# Interface substitutions in a minibinder against a Bacillaceae spore coat protein

The starting design is an 83-residue minibinder modelled with its fourth strand, the following loop and its first helix against a spore coat protein from Bacillaceae. All structures and binding outcomes are in silico predictions, not measurements.

Target sequence: MSNARRESSSIVVDIVREIANAQRDISSECCATSAEQSINDLLGNFGGSAGFDTVPICLYNDLGGIFRGYGVAPGATPGTLGPVAASYYFRVKAVYDDDAAVLELLRSPADITLIPDGIDDQIVTGLAATGLCFTVDLTKFAHITTLPAISAFLTGTTGTTV

Starting design: SSVEVEFSKDYEVEIEIDKKNRKVVIVIELPGDGEIELELRQDKDGLHPEVKVGKASYNDEVLQILEEMKDASLKIMDWINNN

Predicted starting complex, target first:
């Protein structure tokens, strides 16, 4: 069993932390990389003019396996729970310590498949915040894919605040 | 009074109940695949579930296990509310 007491930042941790900061803060600087391009699009939108509020991510382990996150919704009536839902796409909500993150499932409201069997089985058009959050150890991932910034803030009235 | 919950397999299960704060935490350890955790908290606004699935995300049984954990957590929360 390996011991991880001697820590260095992983590239996944660094990128996730940068995304979290950009989603919270306004920045005046632009960068030319693809991850920086998605972050810059988000920052332009937090200034109150356009609707982009989220950089979607996918996470992969060191064997090329794509991480599928799970969540349970509250029920429609008090005292009940909704179905289990899953997604390959996440919104970063927070990063704690050096390497733990709270992520939120992103799903398209048009996607009726609650548990996609692979990333190609999931509808990516119209990904929206689900409110279904979970915590992960970011050091368990070797690769991150970022998507272009989107308007996913359904609790913040995405597409209806005009 | 007491509450019993059962799982379809002989899982390694830990359950933590906090009646004062109306919270139940169920943890199932999967040898070699890490653990699955379901936390259920109740307040005046309703039920608030939270799931933690790290390495276990790659296990094909996660959906079945989560559904059983859902049912167990609801049963325990009902017990908390009535006792």
């Amino acid at each position: 069993m390996s011991n991880a007491r001697r820590e260095s930042s992983s590239i996944v941790v660094d990128i996730v932390r940068e995304i979290a900061n950009a989603q919270r803060d306004i920045s005046s600087e632009c960068c030319a990389t693809s991850a920086e391009q998605s972050i810059n699009d988000l920052l332009g939108n937090f200034g109150g003019s356009a609707g982009f509020d989220t950089v979607p991510i996918c996470l992969y382990n060191d064997l090329g396996g794509i991480f599928r996150g799970y969540g349970v919704a509250p029920g429609a009536t008090p005292g009940t729970l909704g179905p289990v839902a899953a997604s390959y796409y996440f919104r970063v909500k927070a990063v704690y310590d050096d390497d733990a993150a709270v992520l939120e499932l992103l799903r398209s409201p048009a996607d009726i498949t609650l548990i996609p069997d692979g990333i190609d089985d999931q509808i990516v058009t119209g990904l929206a915040a689900t409110g279904l959050c979970f915590t992960v150890d970011l050091t368990k991932f070797a690769h991150i894919t970022t998507l272009p910034a989107i308007s996913a803030f359904l609790t913040g009235t995405t597409g209806t605040t005009v | 009074s007491s509450v019993e919950v059962e799982f379809s397999k002989d899982y390694e299960v830990e359950i933590e109940i906090d009646k004062k704060n109306r919270k139940v935490v169920i943890v199932i350890e999967l040898p070699g695949d890490g653990e699955i955790e379901l936390e259920l908290r109740q307040d005046k606004d309703g039920l608030h579930p939270e799931v933690k699935v790290g390495k276990a995300s790659y296990n094909d049984e996660v959906l079945q296990i989560l559904e059983e954990m859902k049912d167990a957590s609801l049963k325990i929360m009902d017990w908390i509310n009535n006792n």

Binder residues L40, L47, P49, K70 and L74 gather around target L81, and K70 also hydrogen bonds to the backbone of target G82. Binder V51 rests on target G71, while loop residues S57 and Y58 meet target F67. Along the binder helix, V62, L63, L66 and E67 together cover target Y70, V84 and I115.

## The strands and adjoining helix

In the model, V53L appears to be neutral. On binder strand 4, valine only grazes target F67 and Y70, whereas leucine packs against F67 and forms a backbone hydrogen bond with target T135. Binder E50 also bonds to T135, but binder S57 loses its bond to target R68, possibly offsetting these gains. The starting design remains the current lead.

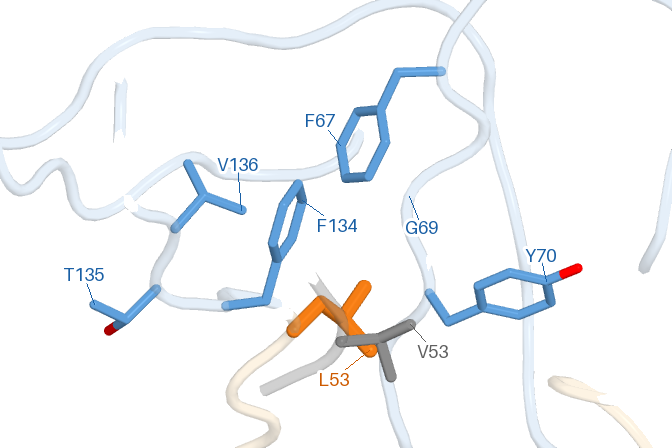
V53L beside target F67, Y70 and T135, with the old side chain gray, the new one orange and target residues blue. Each close-up shows one of several predicted models, with close polar atoms joined by dashes; the text follows the consensus of the predictions, so the two can differ.

Following L38F and V53L, the complex shows improved predicted binding. On strand 3, L38 scarcely reaches target V72, but F38 lies against both V72 and L81. Binder L53 meets target F67, F134 and T135, and binder A56 gains target K140 and F141. Comparison with V53L alone suggests that the larger ring supplies the improvement, at least alongside L53. This mutant becomes the current lead.

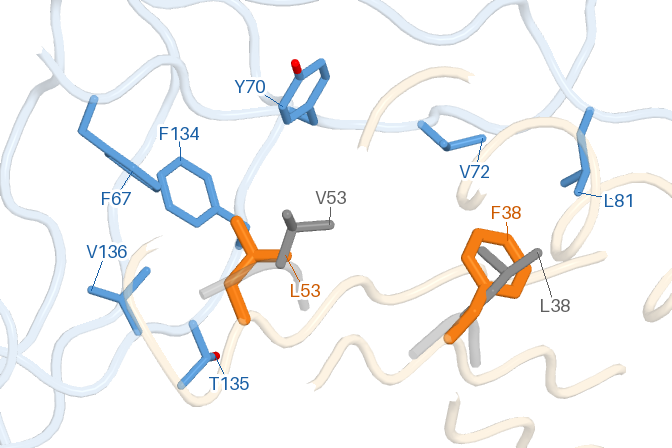
L38F and V53L with target F67, V72, L81, F134 and T135.

The K52Q/L74V mutant shows reduced predicted binding and is set aside. On strand 4, glutamine largely gives up the lysine's packing against target T135. On the helix, valine still touches target L81, although binder F38 no longer does. Either shorter side chain could be responsible.

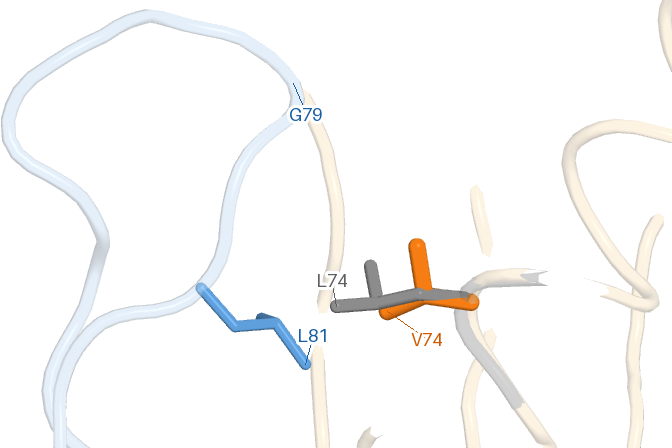
L74V near target G79 and L81.

V51I appears to leave modelled binding about the same, so the current lead stands. Isoleucine keeps this strand 4 position's contact with target F134 and backbone bond to T135, and adds target G71. Meanwhile, binder F38 leaves target L81 and binder P49 leaves target A73 and P74, suggesting a trade of one contact for others.

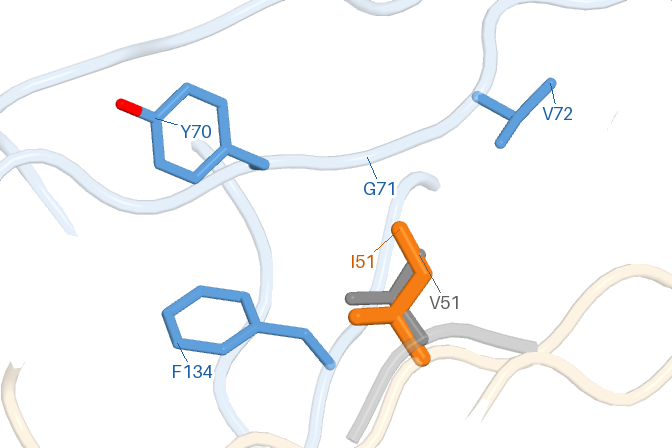
V51I among target Y70, G71, V72 and F134.

Following F38L and P49Y, predicted binding is severely impaired, and neither is kept. In the current lead, both strand positions pack against target V72 and L81. The mutant cannot be placed reliably, so its contacts are unknown. Reverting F38 probably sacrifices packing, and tyrosine may not fit where the compact proline sits.

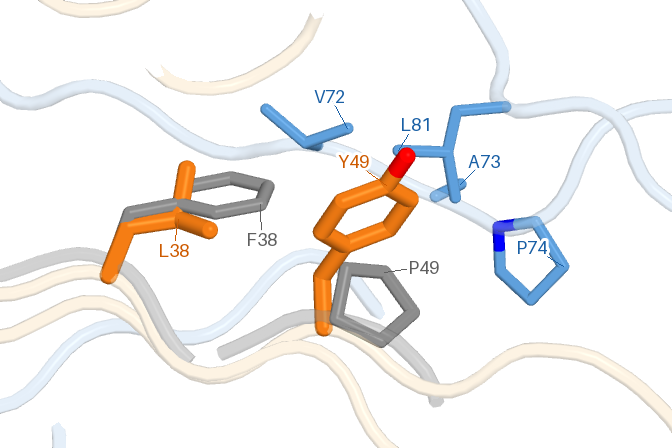
F38L and P49Y, laid onto the earlier design's pose, with target V72, A73, P74 and L81.

## The loop and the surrounding strand and helix

The S57D mutant shows weaker predicted binding and is not retained. Serine and aspartate at this loop position both merely brush target N61, while binder F38 loses target L81. The local contacts do not explain the decline.

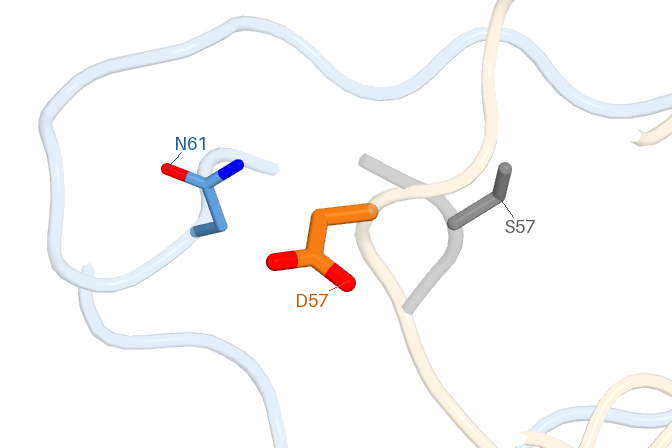
S57D beside target N61.

Together, L47K and S57G appear to compromise computed binding, leaving the current lead in place. Binder L47 on strand 4 spans target G79, T80 and L81, but lysine retains only G79. In the loop, glycine exchanges a marginal contact with target N61 for equally faint ones with F67 and R68. Lost hydrophobic cover is a plausible cause, though a more flexible loop may contribute.

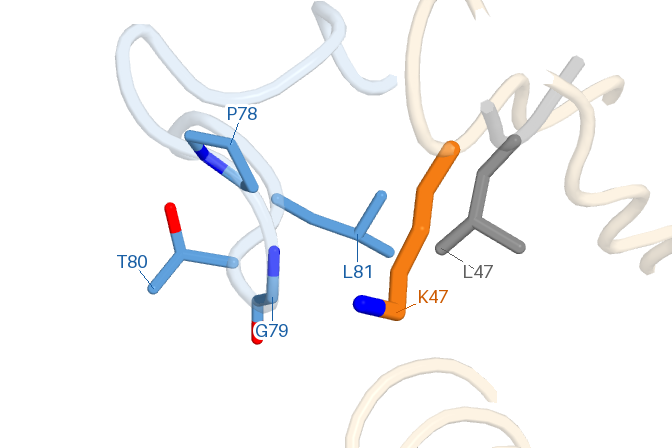
L47K beside target P78, G79, T80 and L81.

Following P49M and K70T, the complex shows greatly impaired predicted binding, and the pair is discarded. Binder P49 normally rests on target V72, A73, P74 and L81, while helix residue K70 lies along L81 and bonds to the target G82 backbone. No dependable arrangement emerges for the mutant. Threonine is probably too short for that bond, and methionine lacks proline's rigidity, but the effects cannot be separated.

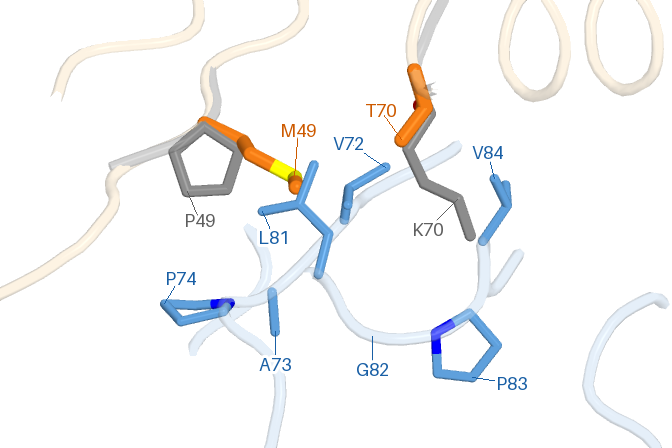
P49M and K70T, laid onto the earlier design's pose, with target V72, L81 and G82.

The E50V/V62F mutant shows sharply reduced predicted binding and is dropped. Strand position 50 has no persistent target contact with either side chain, and helix position 62 touches target Y70 with both. Binder F38 loses target L81, and binder P49 loses target A73. These modest shifts leave the size of the decline unexplained, though phenylalanine may crowd the helix against Y70.

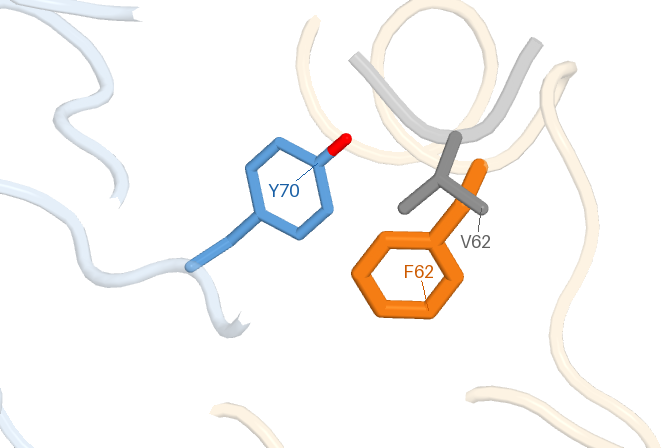
V62F next to target Y70.

In the model, K20E with L53V appears to weaken binding, and the current lead is kept. Loop position 20 makes no lasting target contact in either form. Valine at 53 touches target Y70 but surrenders the leucine's packing against F67 and F134 and its backbone bond to T135. Binder A56 also loses target K140 and F141. This suggests that leucine is useful in this background, although the charge reversal could also matter.

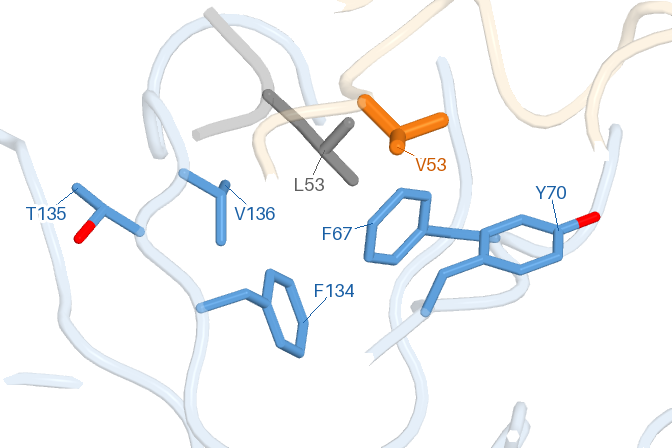
L53V among target F67, Y70, F134 and T135.

Following K55L, the complex shows greatly improved predicted binding, making this mutant the current lead. The loop lysine lies at the edge of contact with target K140, while leucine lightly touches target F67, V136, K140 and F141. Binder L53 gains a backbone bond to target D137, and binder D33 one to target K140. Removing a positive charge near K140 may relieve repulsion and extend the strand pairing. Binder F38 loses target L81 here too, so that contact seems dispensable.

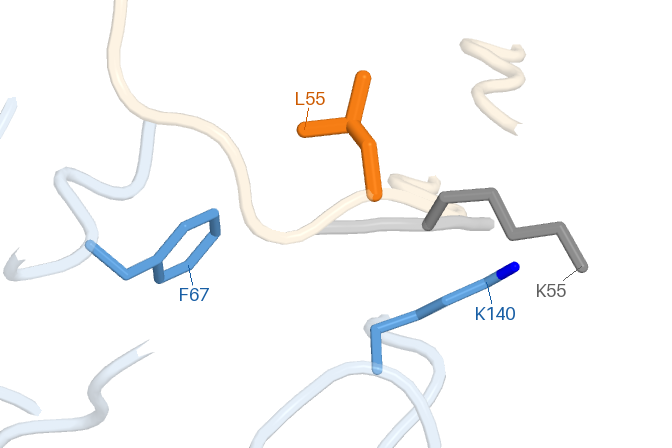
K55L near target F67 and K140.

The G54D/A56S mutant shows reduced predicted binding and is not carried forward. At the end of strand 4, glycine hardly contacts target D137 and K140; aspartate forms a salt bridge with K140 but approaches the negative D137. Loop residue S56 keeps the alanine's packing against target K140 and F141 and adds hydrogen bonds to N61 and K140. Binder L53 loses its backbone bond to D137, so repulsion and shortened pairing may outweigh the new polar contacts.

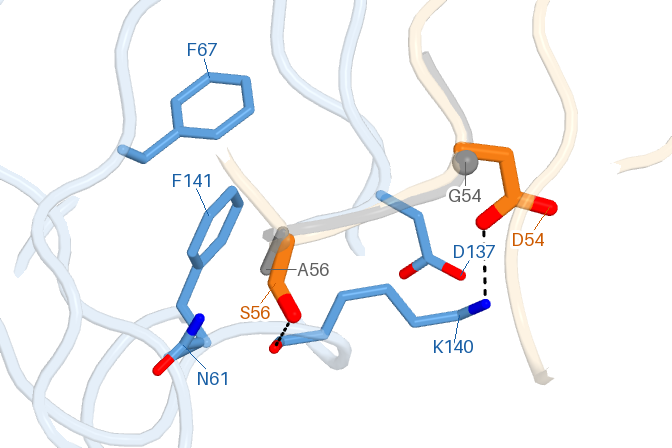
G54D and A56S with target N61, D137, K140 and F141.

## The paired strand, loop and helix face

V51S with D60W appears to compromise modelled binding severely, and both are rejected. Serine keeps the backbone bond to target T135 but loses the valine's packing against F134. On the helix, tryptophan replaces a salt bridge to target R68 with glancing contacts to R68 and Y70. Either the hydrophobic or the electrostatic loss could dominate.

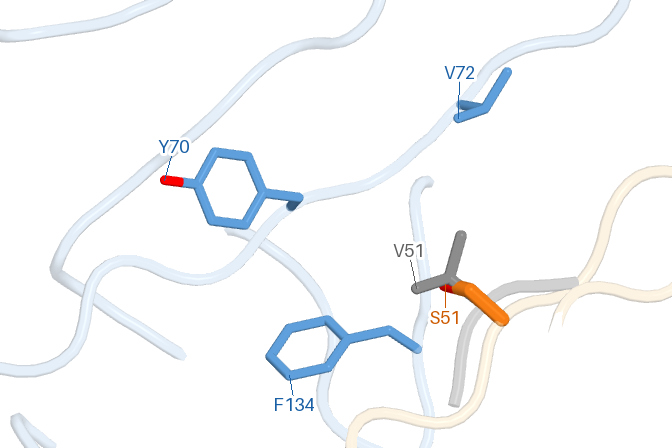
V51S near target Y70, V72 and F134.

Following S57D, now in the L55 background, predicted binding is essentially unchanged and the current lead stays. Aspartate hydrogen bonds to target N61, which serine only skims. The substitution's effect thus seems to depend on its surroundings, with no advantage in either background.

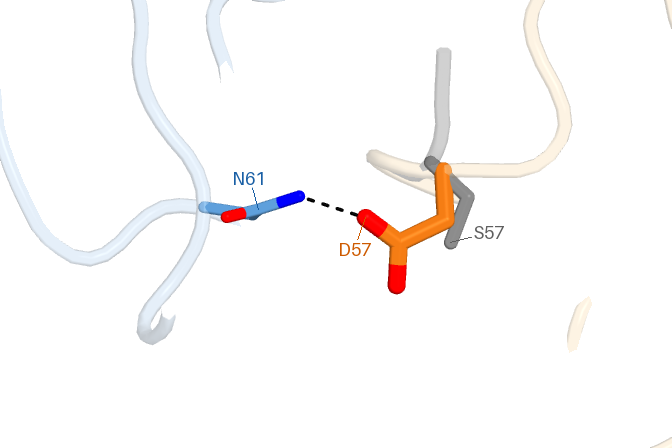
S57D and target N61.

The V51I/K52R mutant shows improved predicted binding and becomes the current lead. Isoleucine preserves the valine's contacts with target F134 and T135 and extends to Y70, G71 and V72. Arginine packs against target T135, as lysine does. Fuller hydrophobic packing is a reasonable explanation, but V51I alone is neutral on an earlier lead, so the gain may depend on R52 or L55.

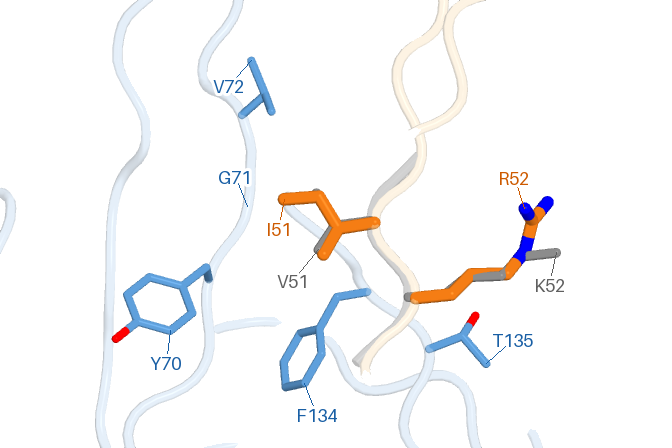
V51I and K52R with target Y70, G71, V72, F134 and T135.

In the model, L63Y with L66Y appears to weaken binding greatly, and neither is adopted. Helix position 63 keeps target Y70 and I115 but loses V84, which position 66 adds to its own contact with Y70. Farther away, binder R52 loses target T135, binder L53 its bond to target D137, and binder A56 its contact with target N61. The bulkier rings may displace the binder enough to disturb its strand pairing.

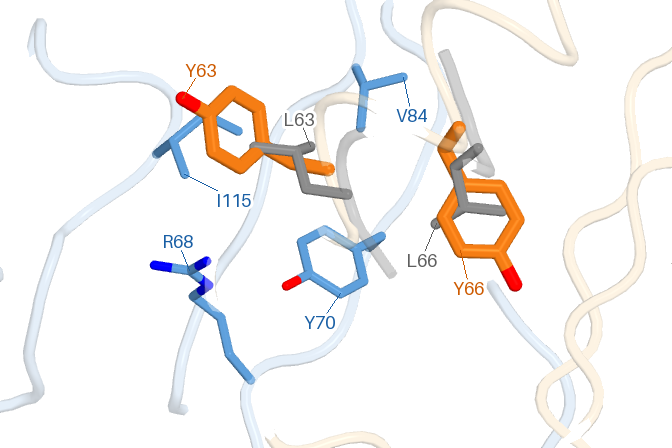
L63Y and L66Y with target R68, Y70, V84 and I115.

## What the target favors

The best design overall carries L38F, V51I, K52R, V53L and K55L, and is predicted to bind far better than the start, with a confidently modelled interface.

Final design: SSVEVEFSKDYEVEIEIDKKNRKVVIVIELPGDGEIEFELRQDKDGLHPEIRLGLASYNDEVLQILEEMKDASLKIMDWINNN

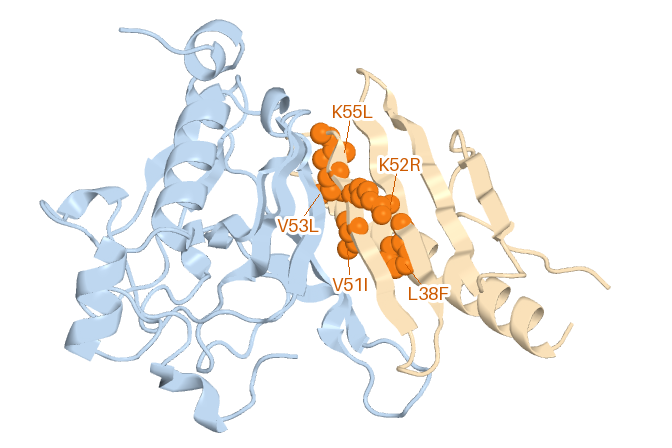
The whole final complex, with the target pale blue, the binder pale orange and side chains that differ from the start as orange spheres.

The predictions favor a binder strand whose backbone pairs with target T135 and D137, with binder I51 and L53 supplying aliphatic packing against target F67, Y70, V72 and F134. A long basic side chain suits binder position 52. Near target K140, leucine is strongly preferred to lysine at binder position 55, flanked by the small G54 and A56.

Around target V72 and L81, the favored binder has aromatic F38, compact P49, leucines at 47 and 74, and K70 reaching the target G82 backbone. Its helix presents the aliphatic V62, L63 and L66 to target Y70, and the acidic D60 to target R68.

The predictions disfavor aromatic residues on that helix face, polar replacements at binder positions 47 and 51, replacement of P49, and an acid beside target D137. These cautions come from paired substitutions, so each individual contribution remains an inference.